Editing a minibinder against a NucA/NucB deoxyribonuclease domain

The target is a NucA/NucB deoxyribonuclease domain-containing protein from Micrococcales.

Target sequence: MAREWPSAGRDGGGYWCCRRSRSAAEDVPTVVFSRSRAPGIAKTFDTAVENGAPTRLNRVTGAARDANRRAALRGQSPAPAGQSLDEYPFACSVQGGCGSFVNPVPVGEQRYQGGVLSSFFQKSGIGPGDPFDVMFGP

Starting binder: MIVIISTSKNERYRIQEENGLLKVYLLDPDPDNSQNIADLKLSGEKKKVEYPSSLSEEVKAVIDLYLKKIA

Backbone model:
Amino acid sequence: MAREWPSAGRDGGGYWCCRRSRSAAEDVPTVVFSRSRAPGIAKTFDTAVENGAPTRLNRVTGAARDANRRAALRGQSPAPAGQSLDEYPFACSVQGGCGSFVNPVPVGEQRYQGGVLSSFFQKSGIGPGDPFDVMFGP
Amino acid sequence: MIVIISTSKNERYRIQEENGLLKVYLLDPDPDNSQNIADLKLSGEKKKVEYPSSLSEEVKAVIDLYLKKIA
């Protein structure tokens, strides 16, 4: 039946045909973090997923990532010394930003997370917009 | 398919399906030094795996978790 689409005015968008991709069911590269190495980050992830956050994300970079970080941290208390605010879904994902779950974690865990994600994106060929799955193992 | 694992010691492994086998690579920052350290045969309908003694318990646990997820 009829689909409500915005007019072409504000966002420069025209009406587009409603074509839903089923790529969410496709096999995508998976990154696996260690719960024993990063227990604080694992807590953020588990809390978020228990409350409906997705485990399949789409990569973003640059200004979009920075905007997500700011939106997720808006109104949050600063982390204690030696810690950083962790967020899930990650700022480096389309799904990140406003509404992400936020938890202070040791800065060493944040460095671990950043290194794992950076290496994963490079070695799996994940560019902006591309989907990937997140898991936590021991 | 590709799975990248980072262990508790920040070792990195790649699991990749080729010709009906799961090939396990221990990754190195220099890709010429990455090593294929195991080939795992999937058997039965439940995707059971016989693990060589060369794989750590942590890596075996991750592979089991992944196979359960995709089953």

All structures and binding effects described here are computed, not measured.

1. What does L65I do to binding? It reduces predicted binding. The binder's helical L65 only grazes target M135, F136 and G137. Isoleucine settles against M135, but binder K69 loses its own contact with that methionine. Branching close to the backbone may suit this helix less well than leucine's shape does.

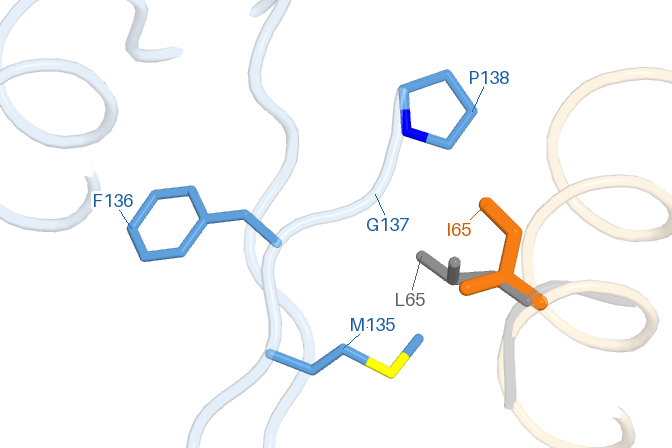
L65I beside target M135, F136, G137 and P138, with the old side chain gray, the new one orange and target residues blue. Each close-up shows one of several predicted models, with close polar atoms joined by dashes; a bond that most other predictions lack is treated as absent in the text.

2. Is S8W positive, negative or neutral for affinity? Strongly negative, by prediction. Binder S8 sits in a loop, lightly touching target S34, S36 and R37. With tryptophan there, the complex cannot be modelled with confidence. A large ring probably needs more room than this small, polar residue occupies.

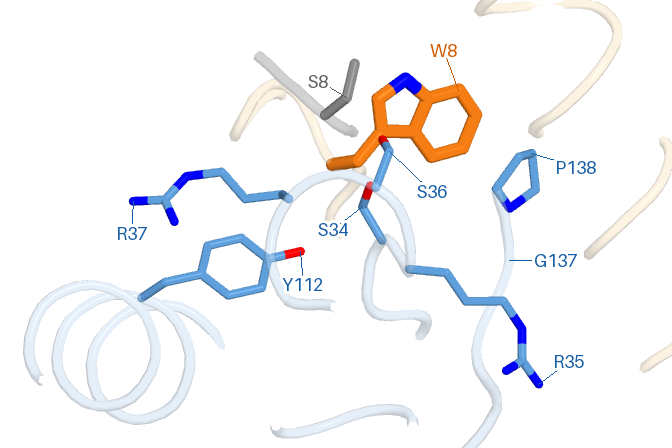
S8W laid onto the earlier design's pose, near target S34, S36, R37 and Y112.

3. Does Y66W make a better binder than the current lead? No, it is predicted to be a poorer one. Tyrosine and tryptophan at this position in the binder's helix both rest against target M135. The contacts do not explain the loss, though the wider ring may fit less comfortably.

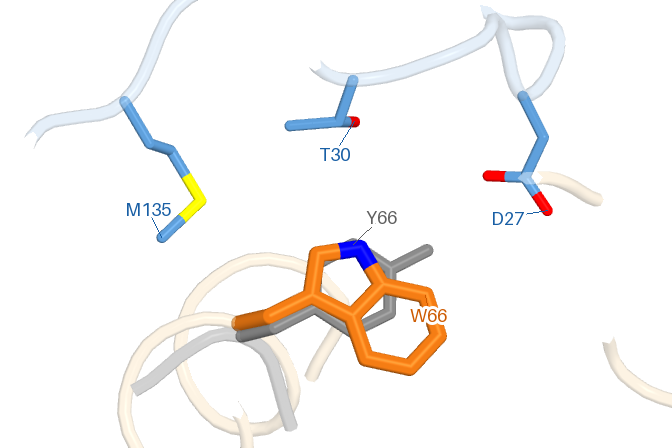
Y66W with target D27, T30 and M135.

4. Does E58S improve affinity? No, predicted affinity drops sharply. E58, in the binder's helix, only brushes target S34 and P138, yet the serine variant has no reliable bound arrangement. Such faint contacts cannot account for this. The glutamate may matter through its charge or by supporting the helix.

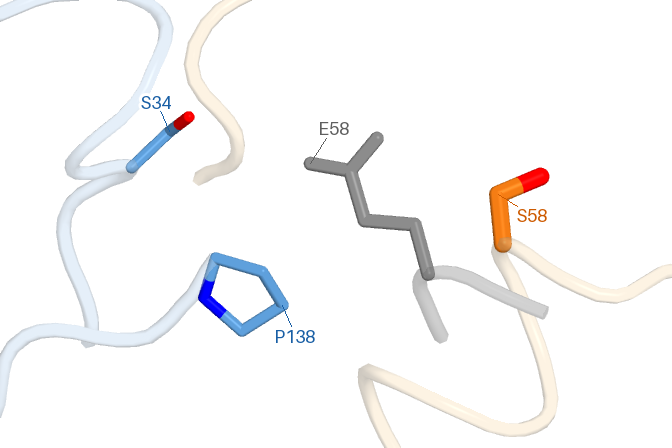
E58S laid onto the earlier design's pose, beside target S34 and P138.

5. Is M1R good or bad for binding? Bad, in the prediction. The binder's first residue lies against target D27, and arginine turns that contact into a salt bridge. Pairing opposite charges looks attractive, but at a flexible chain end it may not repay the cost of pulling both groups away from water.

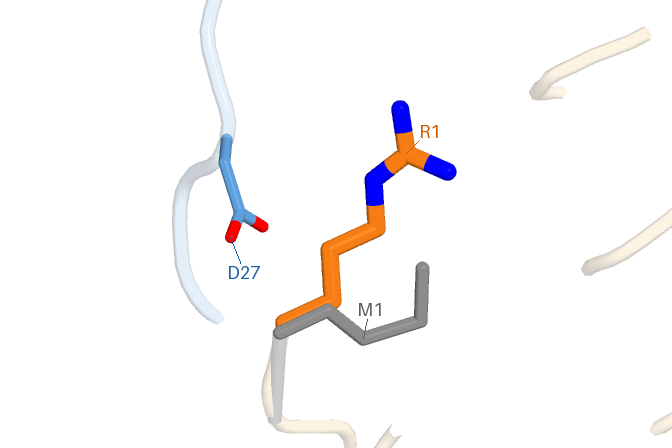
M1R next to target D27.

6. How does S34E affect binding? It enhances predicted binding. The binder's S34, in a loop, has no lasting contact with the target, whereas glutamate forms a salt bridge with K123 on a target helix. Its extra reach and negative charge likely recruit an idle position to the interface. This variant becomes the current lead.

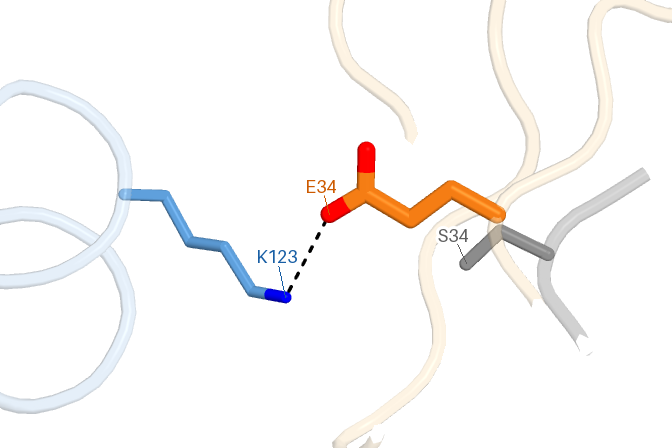
Binder edit S34E with target K123.

7. Should I2K be rated positive, negative or neutral for affinity? Negative, according to the prediction. Position 2, on the binder's first strand, keeps its backbone hydrogen bond to target T30, and the lysine lies against target S124. Further along, binder S6 now bonds to target Y112 through its backbone instead of its side chain. Lysine may be a poor substitute for a compact hydrophobic residue here.

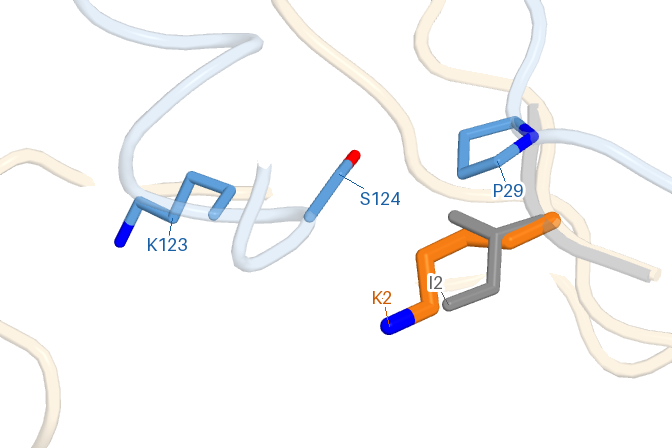
I2K among target P29, K123 and S124.

8. Is the S8I variant a better binder than the current lead? No, it is predicted to be far poorer. Serine's light touch on target S34, S36 and R37 gives way to a complex with no dependable placement. Since tryptophan does the same, this binder loop seems intolerant of bulky, hydrophobic side chains.

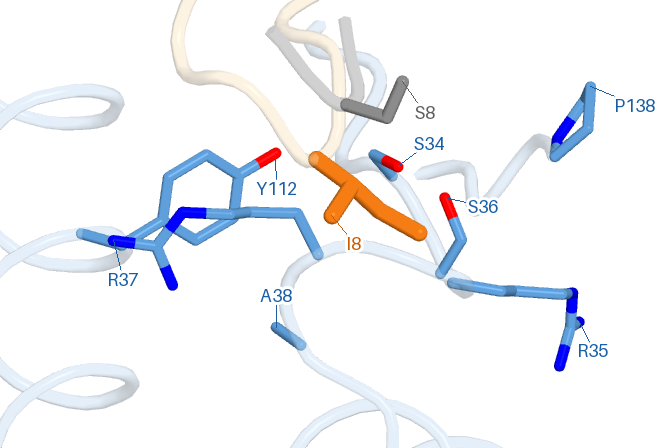
S8I laid onto the earlier design's pose, near target S34, S36, R37 and Y112.

9. Does affinity rise with V62I? No, predicted affinity holds about steady. Both residues pack from the binder's helix onto target V32 and P138, and binder I2 picks up a contact with target S124. The hydrophobic patch apparently accepts an extra carbon without rewarding it. The current lead keeps valine.

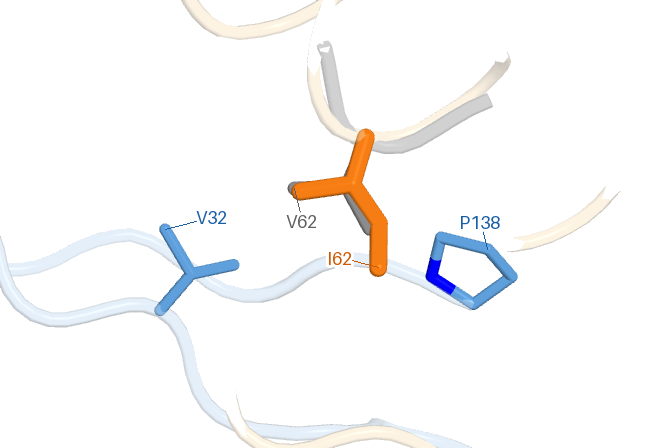
V62I against target V32 and P138.

10. Is S6D good or bad for binding? It is predicted to be bad. Binder S6, on the first strand, makes a backbone hydrogen bond with target V32, hydrogen-bonds to Y112 and packs on Y112 and V116. Aspartate retains the packing but loses the hydrogen bonds. A larger, charged group in this snug spot probably disturbs the strand pairing.

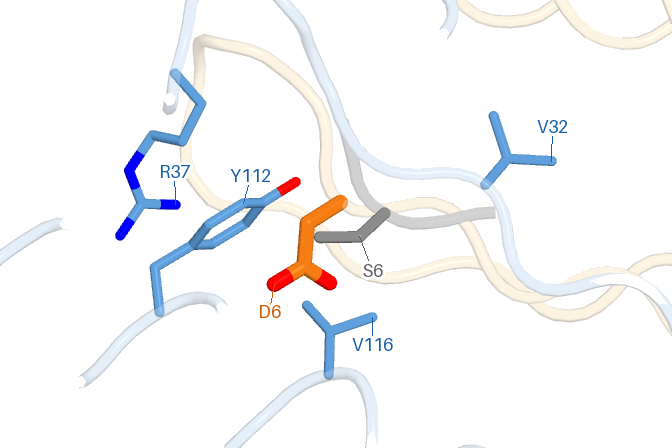
S6D with target V32, R37, Y112 and V116.

11. What is the effect of N10D on binding? Predicted binding is enhanced. In the current lead, N10 on the binder's second strand makes only glancing contact with target Y112. Aspartate packs against that ring, although binder Y66 loses contact with target M135. The closer fit may help, as may negative charge near target R37, though no salt bridge appears. N10D joins S34E in the current lead.

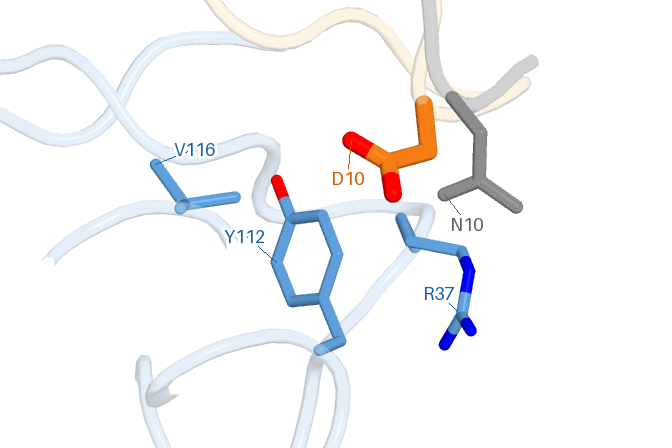
N10D near target R37, Y112 and V116.

12. Is the effect of E58L on affinity positive, negative or neutral? The prediction is strongly negative. Glutamate barely reaches target S34 and P138, but leucine, like serine, leaves the binder's placement uncertain. Leucine favors helices, so helix preference alone is an unlikely explanation. The charge may be what counts, though the contacts do not show why.

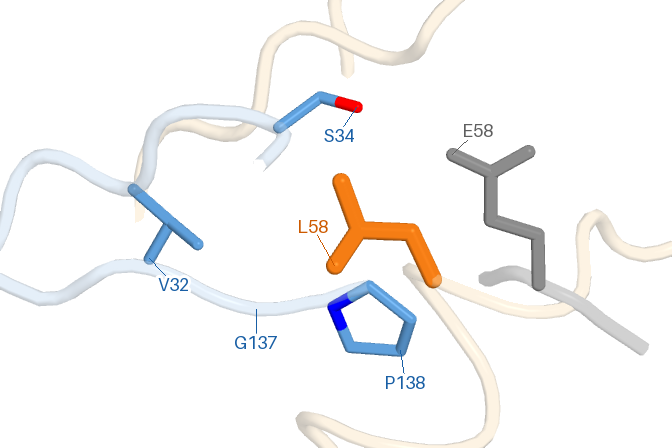
E58L with target V32, S34, G137 and P138.

13. Does S6G give a better binder than the current lead? Yes, it is predicted to bind better. Glycine gives up serine's packing on target Y112 and V116, keeps the backbone bond with V32 and bonds to Y112 through its backbone. Binder I4 gains contact with target K123, while binder R12 packs on target G115 and hydrogen-bonds to S119. In exchange, binder S8 loses a backbone bond to target S34, and binder V62 leaves target P138. Removing the side chain plausibly lets the binder sit closer to the target helix, which also fits the result with aspartate. S6G is carried forward.

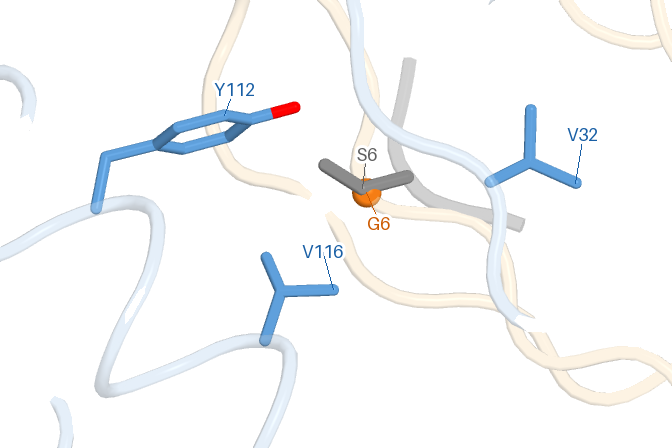
S6G beside target V32, Y112 and V116.

14. Is affinity improved by R14M? No, it is predicted to stay about the same. From the binder's second strand, either residue packs on target K123. This suggests that a long side chain matters more here than its charge. The current lead keeps arginine.

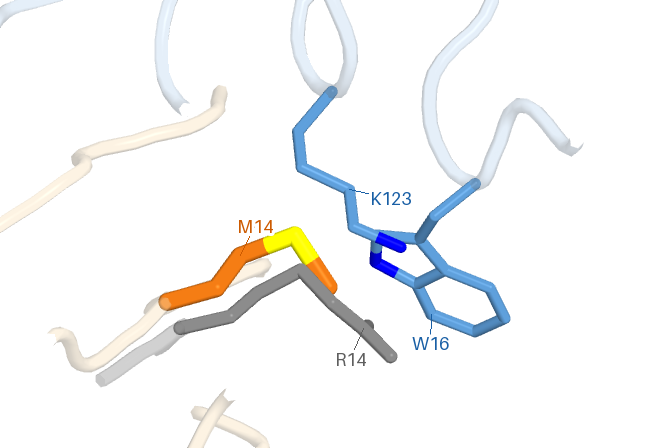
R14M with target W16 and K123.

15. Is I5W good or bad for binding? Very bad, by prediction. Tryptophan on the binder's first strand still packs on target V32, as isoleucine does. Binder A61 gains contact with target P138, while binder Y66 loses target T30. These shifts hint that the bulky ring displaces the binder's helix, but they do not fully explain so large a loss.

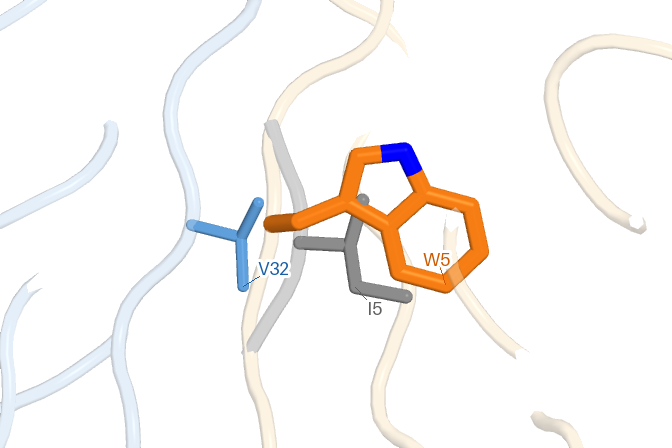
I5W against target V32.

16. What does I2L do to binding? It leaves predicted binding essentially unaltered. Leucine keeps the backbone bond with target T30 and the packing on S124, but loses isoleucine's contact with P29. The salt bridge from binder K69 to target D133 also disappears. Taken with the lysine result, this suggests that hydrophobic character matters more than exact shape. The current lead keeps isoleucine.

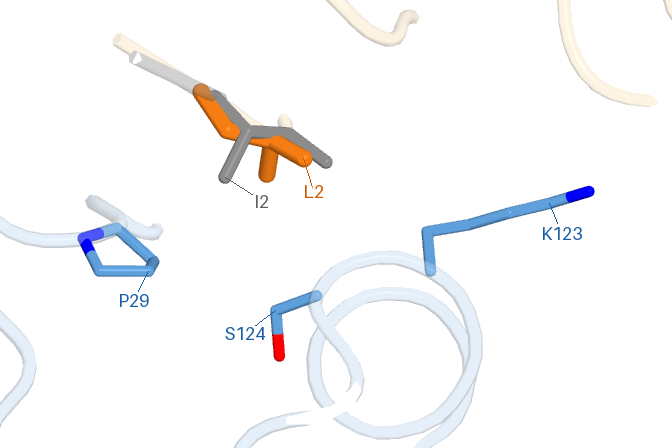
I2L among target P29, K123 and S124.

The best design overall is S6G+N10D+S34E. It is predicted to bind far better than the starting binder, and its interface is modelled with confidence.

Final binder: MIVIIGTSKDERYRIQEENGLLKVYLLDPDPDNEQNIADLKLSGEKKKVEYPSSLSEEVKAVIDLYLKKIA

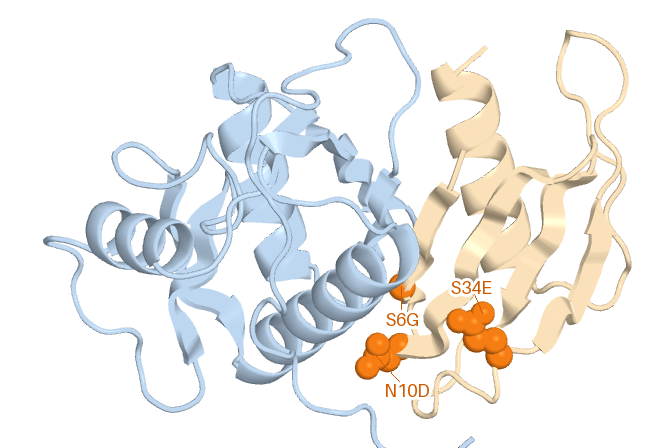
The whole final complex, with the target pale blue, the binder pale orange and the side chains that differ from the start as orange spheres.

For this target, the predictions favor a binder strand that pairs with the backbone of target T30 and V32 through positions 2, 4 and 6. Medium-sized hydrophobic side chains line that strand: isoleucine or leucine at 2, V3 on target T30, I4 on target F120 and K123, and I5 on target V32. Glycine does best of the residues tried at 6.

Along the target helix, the predictions favor binder D10 against Y112 and binder E34 paired with K123. Binder R12 reaches target G115, V116 and S119, while L27 and a long side chain at 14 pack on target K123. The binder's own helix supplies valine or isoleucine at 62 for target V32, and L65, Y66 and K69 around target M135, with K69 also pairing with target D133.

The predictions argue most strongly against tryptophan at binder position 5, bulky hydrophobic residues at 8 and replacing E58, even though S8 and E58 hardly touch the target. They also disfavor arginine at 1, lysine at 2, aspartate at 6, isoleucine at 65 and tryptophan at 66.